Nanobody design against a DUF1330 domain-containing protein

The target is a DUF1330 domain-containing protein from Rhodospirillales.

Target sequence: MAAYVIYNLTELVDEKAMGDYVQKFNAMFGKYDGKVLAIAPDFDVLEGDWNAERVVIIEFADMHALKRWHDADEYHPLIKLRQSAARGDMIALTGLG

Starting nanobody, numbered sequentially along the chain: EVQLVESGGGLVQAGESLRLSCAASGSLPFLYAMGWYRQPPGKQREGVAAIFSDGTTNYAESVKGRFAISKANAKNTVYLQMNSLRPEDTAVYYCKVDLIFMTYWGQGTQVTVSS

The predicted pose of the binder on its target:
Amino acid sequence: MAAYVIYNLTELVDEKAMGDYVQKFNAMFGKYDGKVLAIAPDFDVLEGDWNAERVVIIEFADMHALKRWHDADEYHPLIKLRQSAARGDMIALTGLG
Amino acid sequence: EVQLVESGGGLVQAGESLRLSCAASGSLPFLYAMGWYRQPPGKQREGVAAIFSDGTTNYAESVKGRFAISKANAKNTVYLQMNSLRPEDTAVYYCKVDLIFMTYWGQGTQVTVSS
Repeated sequence: MAAYVIYNLTELVDEKAMGDYVQKFNAMFGKYDGKVLAIAPDFDVLEGDWNAERVVIIEFADMHALKRWHDADEYHPLIKLRQSAARGDMIALTGLG
Repeated sequence: EVQLVESGGGLVQAGESLRLSCAASGSLPFLYAMGWYRQPPGKQREGVAAIFSDGTTNYAESVKGRFAISKANAKNTVYLQMNSLRPEDTAVYYCKVDLIFMTYWGQGTQVTVSS
């Protein structure tokens, strides 16, 4: 069953660090077989409060593949870099397909 | 760091055409969209046209049929062909590039359409 990362970027606090993160993410992400499905710098809030500047959705073949990326030793320093550059929340969930 | 360089602006008469170019320096990993916004005198910045990574396009209603957006992937360049220009199209035109985690803006290029 496919698995999904949903990342809500609520505030960009360091543009230079985020630029660095994007380049490093690109250099390593290809080996993990994730597919970026949505990058939503603009979205409609249909109900409730939603305080994100950007929403990112990434699909993986299954939760094992997702966690192989997220828990990878090489990604760990990039997690710290991303968190220094922006406030946000990241979740993982399993789809029905 | 990504740098955006717009070109092609200028002064033209109503009914004439201009072609804007925006070249991105540096890598554009996980490019989502490239596009054009404009800020008319004394007004808020508004969307004009966008081209998405899957090749689909979107236009403001006021420019449909007159403006065409296109891109040259090998050159990281987006173009805006502006035909049948009207005085109402007078604005500073800004290039916008959306990547996975951030957005870049160009410095803007002036387009002035005299009646």

All structures and changes in binding described here are predictions, not measurements.

The first step makes the edits S27T, F30R, K96E and F101L. In CDR1 of the starting design, S27 grazes target Q23, and F30 lies against target F25, N26, F29 and V36. In CDR3, K96 brushes target D42, while F101 sits among target Y7, M18, Y21, V22, F25 and V56 and forms a backbone hydrogen bond to R54. Computed binding goes down, and the starting design remains the baseline. The model finds no reliable placement for the variant. Removing both aromatic rings from largely hydrophobic sites is a plausible cause, though the edits cannot be separated.

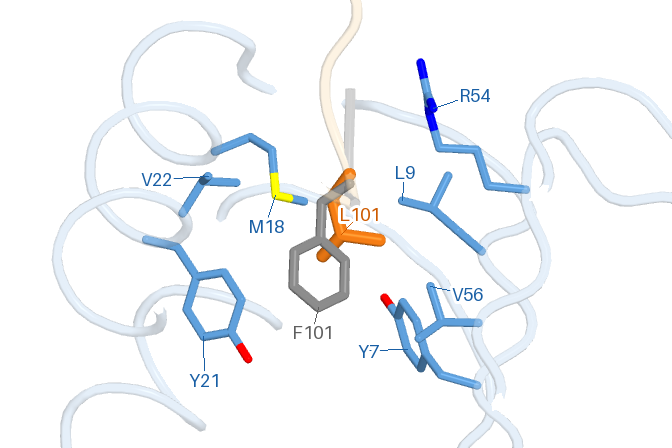
F101L beside target Y7, M18, Y21, V22 and V56, with the old side chain in gray, the new one in orange and target residues in blue. Each close-up shows one of several predicted models, with close polar atoms joined by dashes; the description keeps to bonds found in a majority of the models.

The next step combines P29E, I100M and F101W. P29 rests on target Q23 and N26, I100 on the target's strand residues V36, I39 and V56, and F101 in the aromatic site just described. The calculation favors this set, and it becomes the baseline. E29 keeps the contact with target N26, M100 extends to target F25 and I58, and W101 meets target Y7, Y21, V22, F25 and R82. A longer, flexible chain and a broader ring probably fill the space between the target's helix and strands better, but no edit can be credited individually yet.

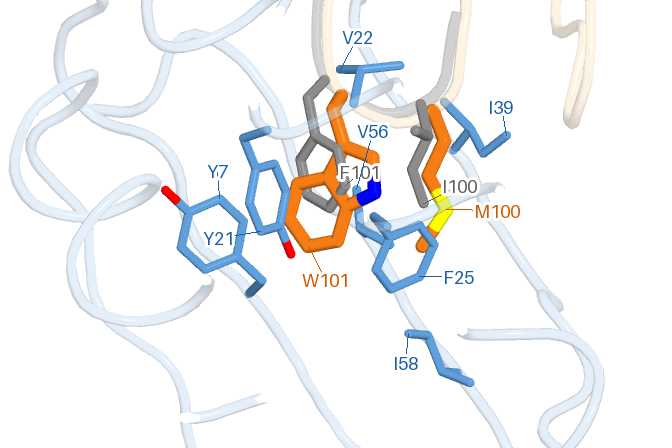
F101W and I100M among target Y7, Y21, V22, F25, I39, V56 and I58.

F30G, Y32W, D98Q and L99F follow. F30 touches target F25 and V36, Y32 covers target I39 and P41, D98 also meets P41, and the backbone of L99 hydrogen-bonds to target R54. By the model, the variant is much less likely to bind, and the baseline stays. No dependable complex emerges. Glycine gives up all the packing of the F30 ring, and the larger residues at 32 and 99 may crowd the interface.

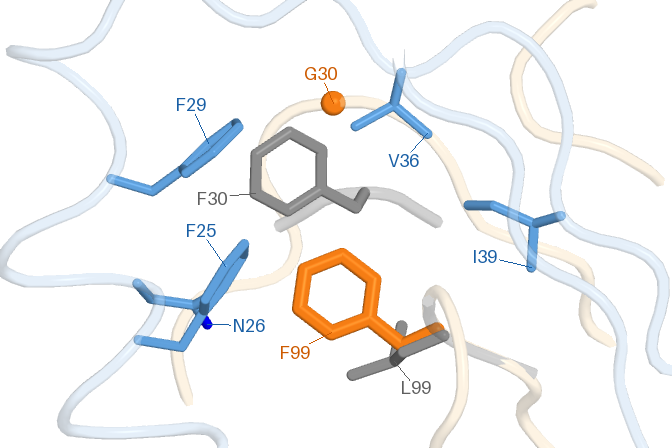
F30G and L99F, laid onto the earlier design's pose, with target F25, N26, F29, V36 and I39.

The fourth step is L28I, E29L, M100I and W101F. L28 has no stable contact, E29 leans on target N26, and M100 and W101 flank target F25. The edits are predicted to weaken binding sharply and are dropped. The variant's position on the target is too uncertain to read contacts from. Positions 100 and 101 return to their starting residues here, which may undo the better fill.

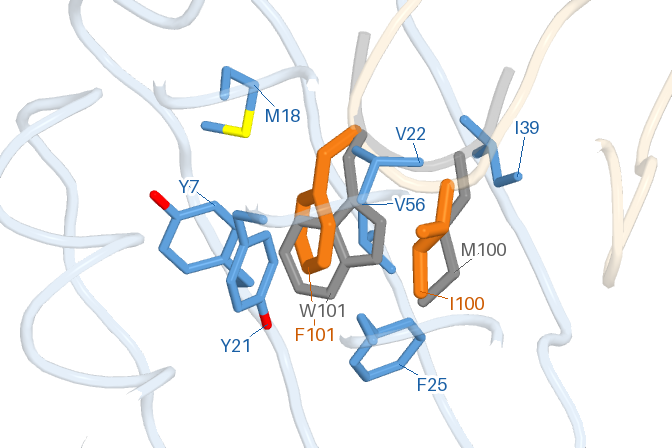
W101F and M100I with target Y7, M18, Y21, V22, F25, I39 and V56.

L99E is then tried alone, at a position whose leucine engages the target only through its backbone bond to R54. Computed binding goes up, and E99 joins the baseline. The glutamate keeps that bond and lies against target V22. In CDR1, binder S27 gains a backbone hydrogen bond to target Q23, along with a hydrogen bond and packing at target N26. The edit may help seat CDR1 on the helix, and a negative charge could suit the neighborhood of R54, although no salt bridge from E99 is seen.

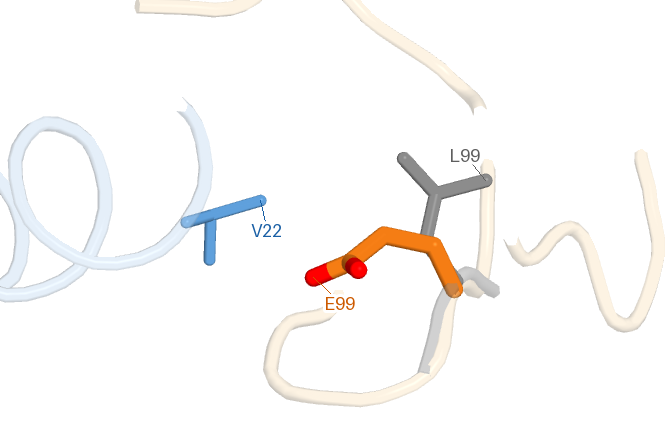
L99E next to target V22.

Step six brings E29S, L31I, N58K and E99A. E29 contacts target N26, L31 skims target I39, N58 in CDR2 has no steady partner, and E99 touches target V22 and R54. The combination is disfavored by the calculation, so the baseline is unchanged. S29 still meets target N26 and A99 retains the backbone bond, but the V22 contact disappears, as do the links from binder S27 to the helix. This reverses what E99 added, making E99A the likeliest contributor.

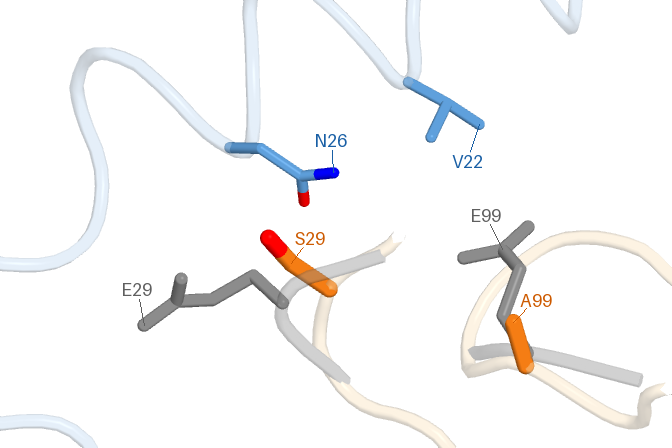
E99A and E29S with target V22 and N26.

Next, M100I is made by itself, replacing the methionine that lies across target F25, V36, I39 and V56. Computed binding falls steeply, and M100 is retained. Isoleucine touches the same residues as well as target I58, so lost packing at this position does not explain the result. Elsewhere, binder D98 loses a salt bridge to target R54, W101 loses target M18, and E99 trades target V22 for a hydrogen bond to N26. A side chain branched close to the backbone may shift CDR3 where methionine can bend to fit. This suggests that position 100 matters in steps two and four as well.

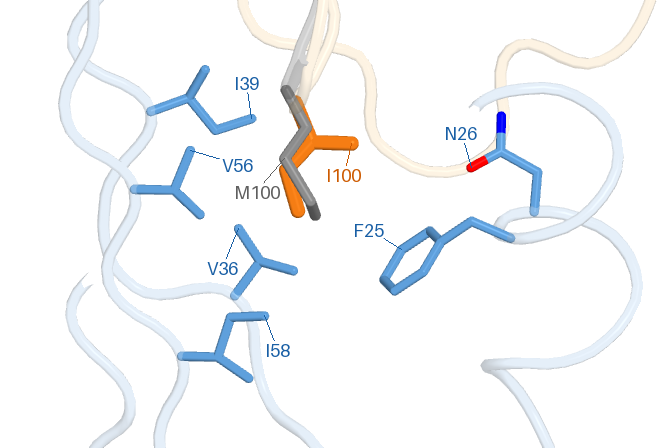
M100I among target F25, N26, V36, I39, V56 and I58.

L31I, also on its own, changes a CDR1 residue that only just reaches target I39. Predicted binding is essentially unchanged, and the baseline keeps L31. The isoleucine is equally peripheral, which probably explains the tolerance. Binder S27 loses its side-chain contacts with target N26 and W101 loses target M18, so those contacts can apparently lapse at little cost.

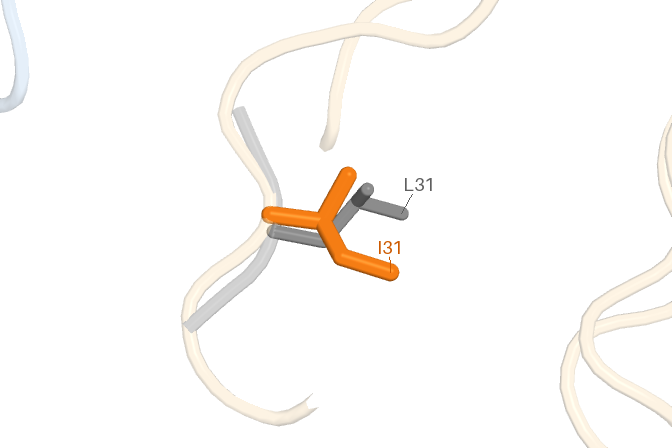
L31I, with no target residue close enough to be drawn.

The ninth step makes E29K, A33S, S53A and T56S. E29 sits against target N26, while A33 in CDR1 and S53 and T56 in CDR2 have no consistent contact. The set is predicted to strengthen binding, and all four edits enter the baseline. K29 packs against target N26 and adds a hydrogen bond to its backbone, while the other edited positions still make no steady contact. A lysine amine is a good donor for a backbone carbonyl, so E29K is the likeliest source of the gain, though indirect effects of the others remain possible.

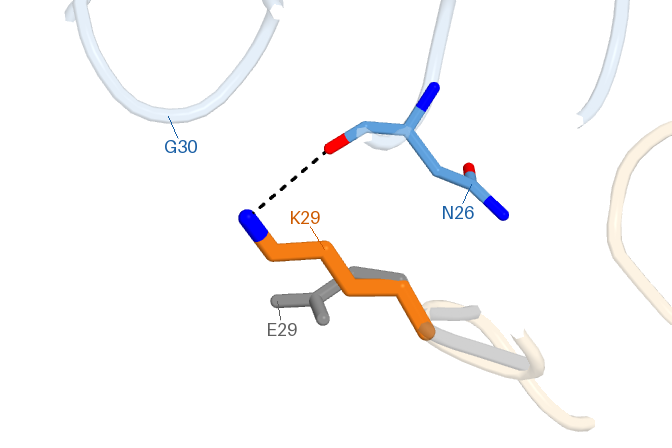
E29K with target N26 and G30.

E99R reverses the charge of the residue that rests on target V22 and bonds through its backbone to target R54. This edit is strongly disfavored by the calculation, and E99 stays. Arginine preserves the backbone bond but loses V22, and binder S27 loses its hydrogen bonds to target Q23 and N26. A bulky positive group near R54 may be unwelcome. Leucine and alanine also lack the V22 and S27 contacts, however, so the absence of glutamate is probably part of the cost.

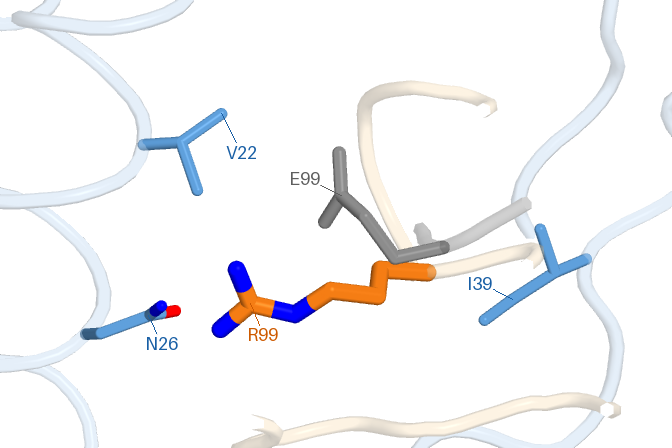
E99R with target V22, N26 and I39.

The following step applies F30N, L31N, Y32K and Y104R. F30 nestles against target F25, F29 and V36, L31 grazes target I39, Y32 covers I39 and P41, and Y104 lightly touches target G19 and V22. The model rates the variant far less likely to bind, and it is set aside. It cannot be placed with confidence. Polar and charged groups replace side chains that face mostly nonpolar surface, which probably removes much of the hydrophobic contact made by CDR1.

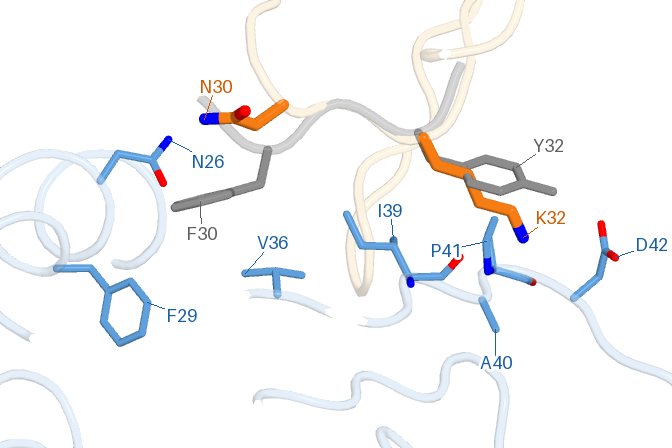
F30N and Y32K, laid onto the earlier design's pose, with target N26, F29, V36, I39 and P41.

Step twelve edits CDR1 with G26Y, S27T, L28I and Y32P. G26 and L28 lightly touch target Q23 and N26 respectively, S27 hydrogen-bonds to both, and Y32 lies on target I39 and P41. Computed binding drops a long way, leaving the baseline as it is. Y26 only skims the target helix, and T27, I28 and P32 make no stable contact. Binder D98 also loses its salt bridge to target R54. Replacing a glycine and introducing a proline both restrict the backbone, so the loop may no longer adopt a fitting shape.

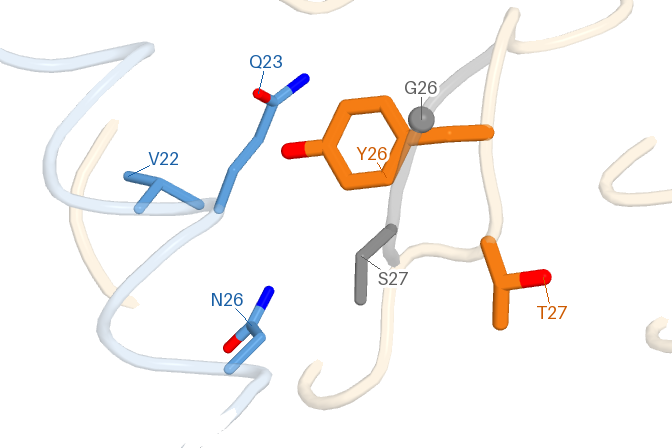
S27T and G26Y with target V22, Q23 and N26.

L28F, L31M and E99G come next. The two leucines make glancing contacts with target N26 and I39, and E99 meets target V22 and R54. The edits are predicted to weaken binding greatly and are not kept. Neither F28 nor M31 finds a steady partner. G99 holds the backbone bond but loses V22, and the hydrogen bonds of binder S27 vanish. The same pattern appears with alanine and arginine at 99, which points to E99G, though the CDR1 edits may contribute.

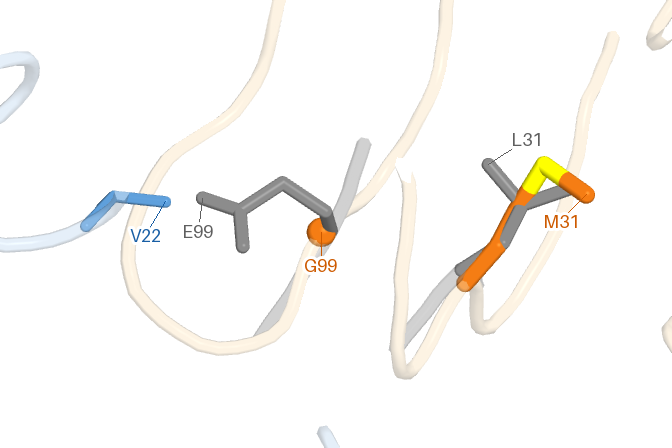
E99G and L31M with target V22.

Step fourteen combines K29Q, N58K, M100I and W101F. K29 bonds to the backbone of target N26, N58 has no stable contact, and M100 fills the patch around target V36 and I58. W101 spans target Y7, M18, Y21, V22, F25 and R82, with a backbone bond to R54. The calculation heavily disfavors the variant, and the baseline holds. Q29 loses the hydrogen bond, I100 misses target I58, and F101 touches target V56 but not M18 or R82. The salt bridge from binder D98 breaks again. M100I is very costly alone, so the cost of W101F remains unknown.

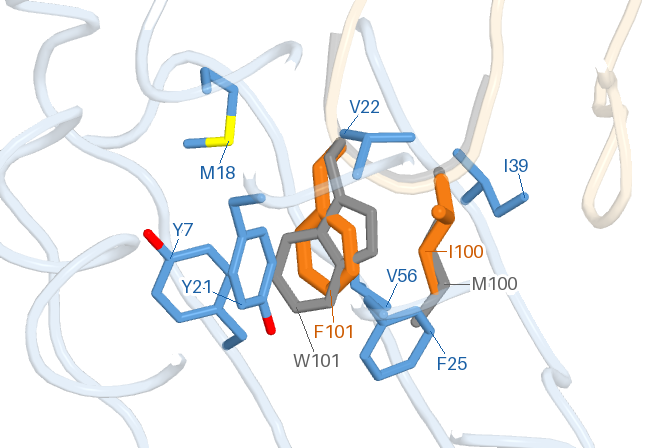
W101F and M100I beside target Y7, M18, Y21, V22, F25, I39 and V56.

M102Y is a single edit to the CDR3 methionine that lies along target E15, M18 and V22. Computed binding goes down substantially, so M102 remains. Tyrosine reaches target L12 and hydrogen-bonds to E15, but leaves V22. Binder S27 and K29 also lose contacts with target N26. The rigid ring may shift the nanobody along the helix, at a cost that its new hydrogen bond does not repay.

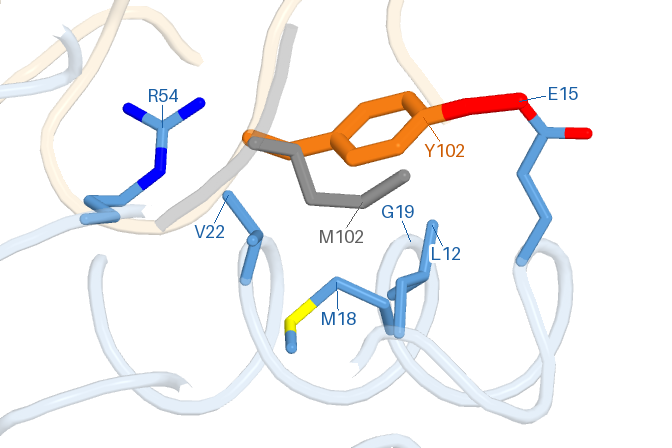
M102Y with target L12, E15, M18, G19, V22 and R54.

Another step makes G26N, L28M and F30E. G26 and L28 brush target Q23 and N26, and F30 sits on target F25, F29 and V36. The variant is much less likely to bind, by the model, and is not carried forward. None of the new residues holds a contact, and binder S27 loses its hydrogen bonds. A new salt bridge from binder K96 to target D42 and a backbone bond from M100 to target R54 do not compensate. Putting a carboxylate at a hydrophobic patch is the likely main problem.

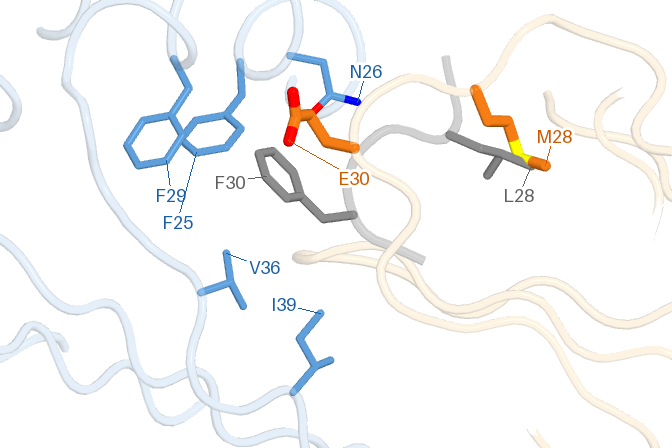
F30E and L28M with target F25, N26, F29, V36 and I39.

The best design is the baseline from step nine, which differs from the start by P29K, A33S, S53A, T56S, L99E, I100M and F101W. It is predicted to bind far better than the starting nanobody, with moderate confidence in the modelled interface.

Final sequence: EVQLVESGGGLVQAGESLRLSCAASGSLKFLYSMGWYRQPPGKQREGVAAIFADGSTNYAESVKGRFAISKANAKNTVYLQMNSLRPEDTAVYYCKVDEMWMTYWGQGTQVTVSS

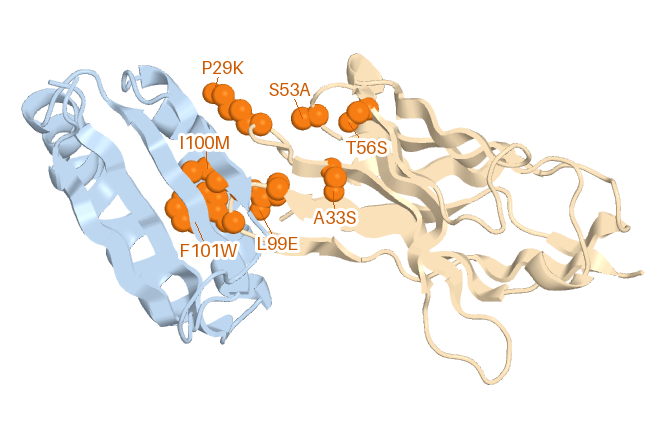
The final complex, with the target in pale blue, the binder in pale orange and side chains that differ from the start as orange spheres.

The predictions favor a binder that fills the hydrophobic surface between the target's F25 helix and its strands. CDR3 carries most of this, with a flexible methionine at 100 over target V36, I39, V56 and I58, and another at 102 along target M18 and V22. Between them, a large aromatic at 101 faces target Y7, Y21 and F25, although tryptophan is never tested in isolation. Glutamate is the preferred residue at 99, and D98, T103 and the CDR3 backbone engage target R54. In CDR1, the favored arrangement keeps aromatic rings at 30 and 32, with S27 and K29 hydrogen-bonding to the helix around target N26.

The clearest edits to avoid are isoleucine at 100, arginine at 99 and tyrosine at 102, each strongly disfavored alone. Small residues at 99, loss of the ring at 30 or 32, and replacement of G26 also fare poorly in the calculation, though only in combination with other edits.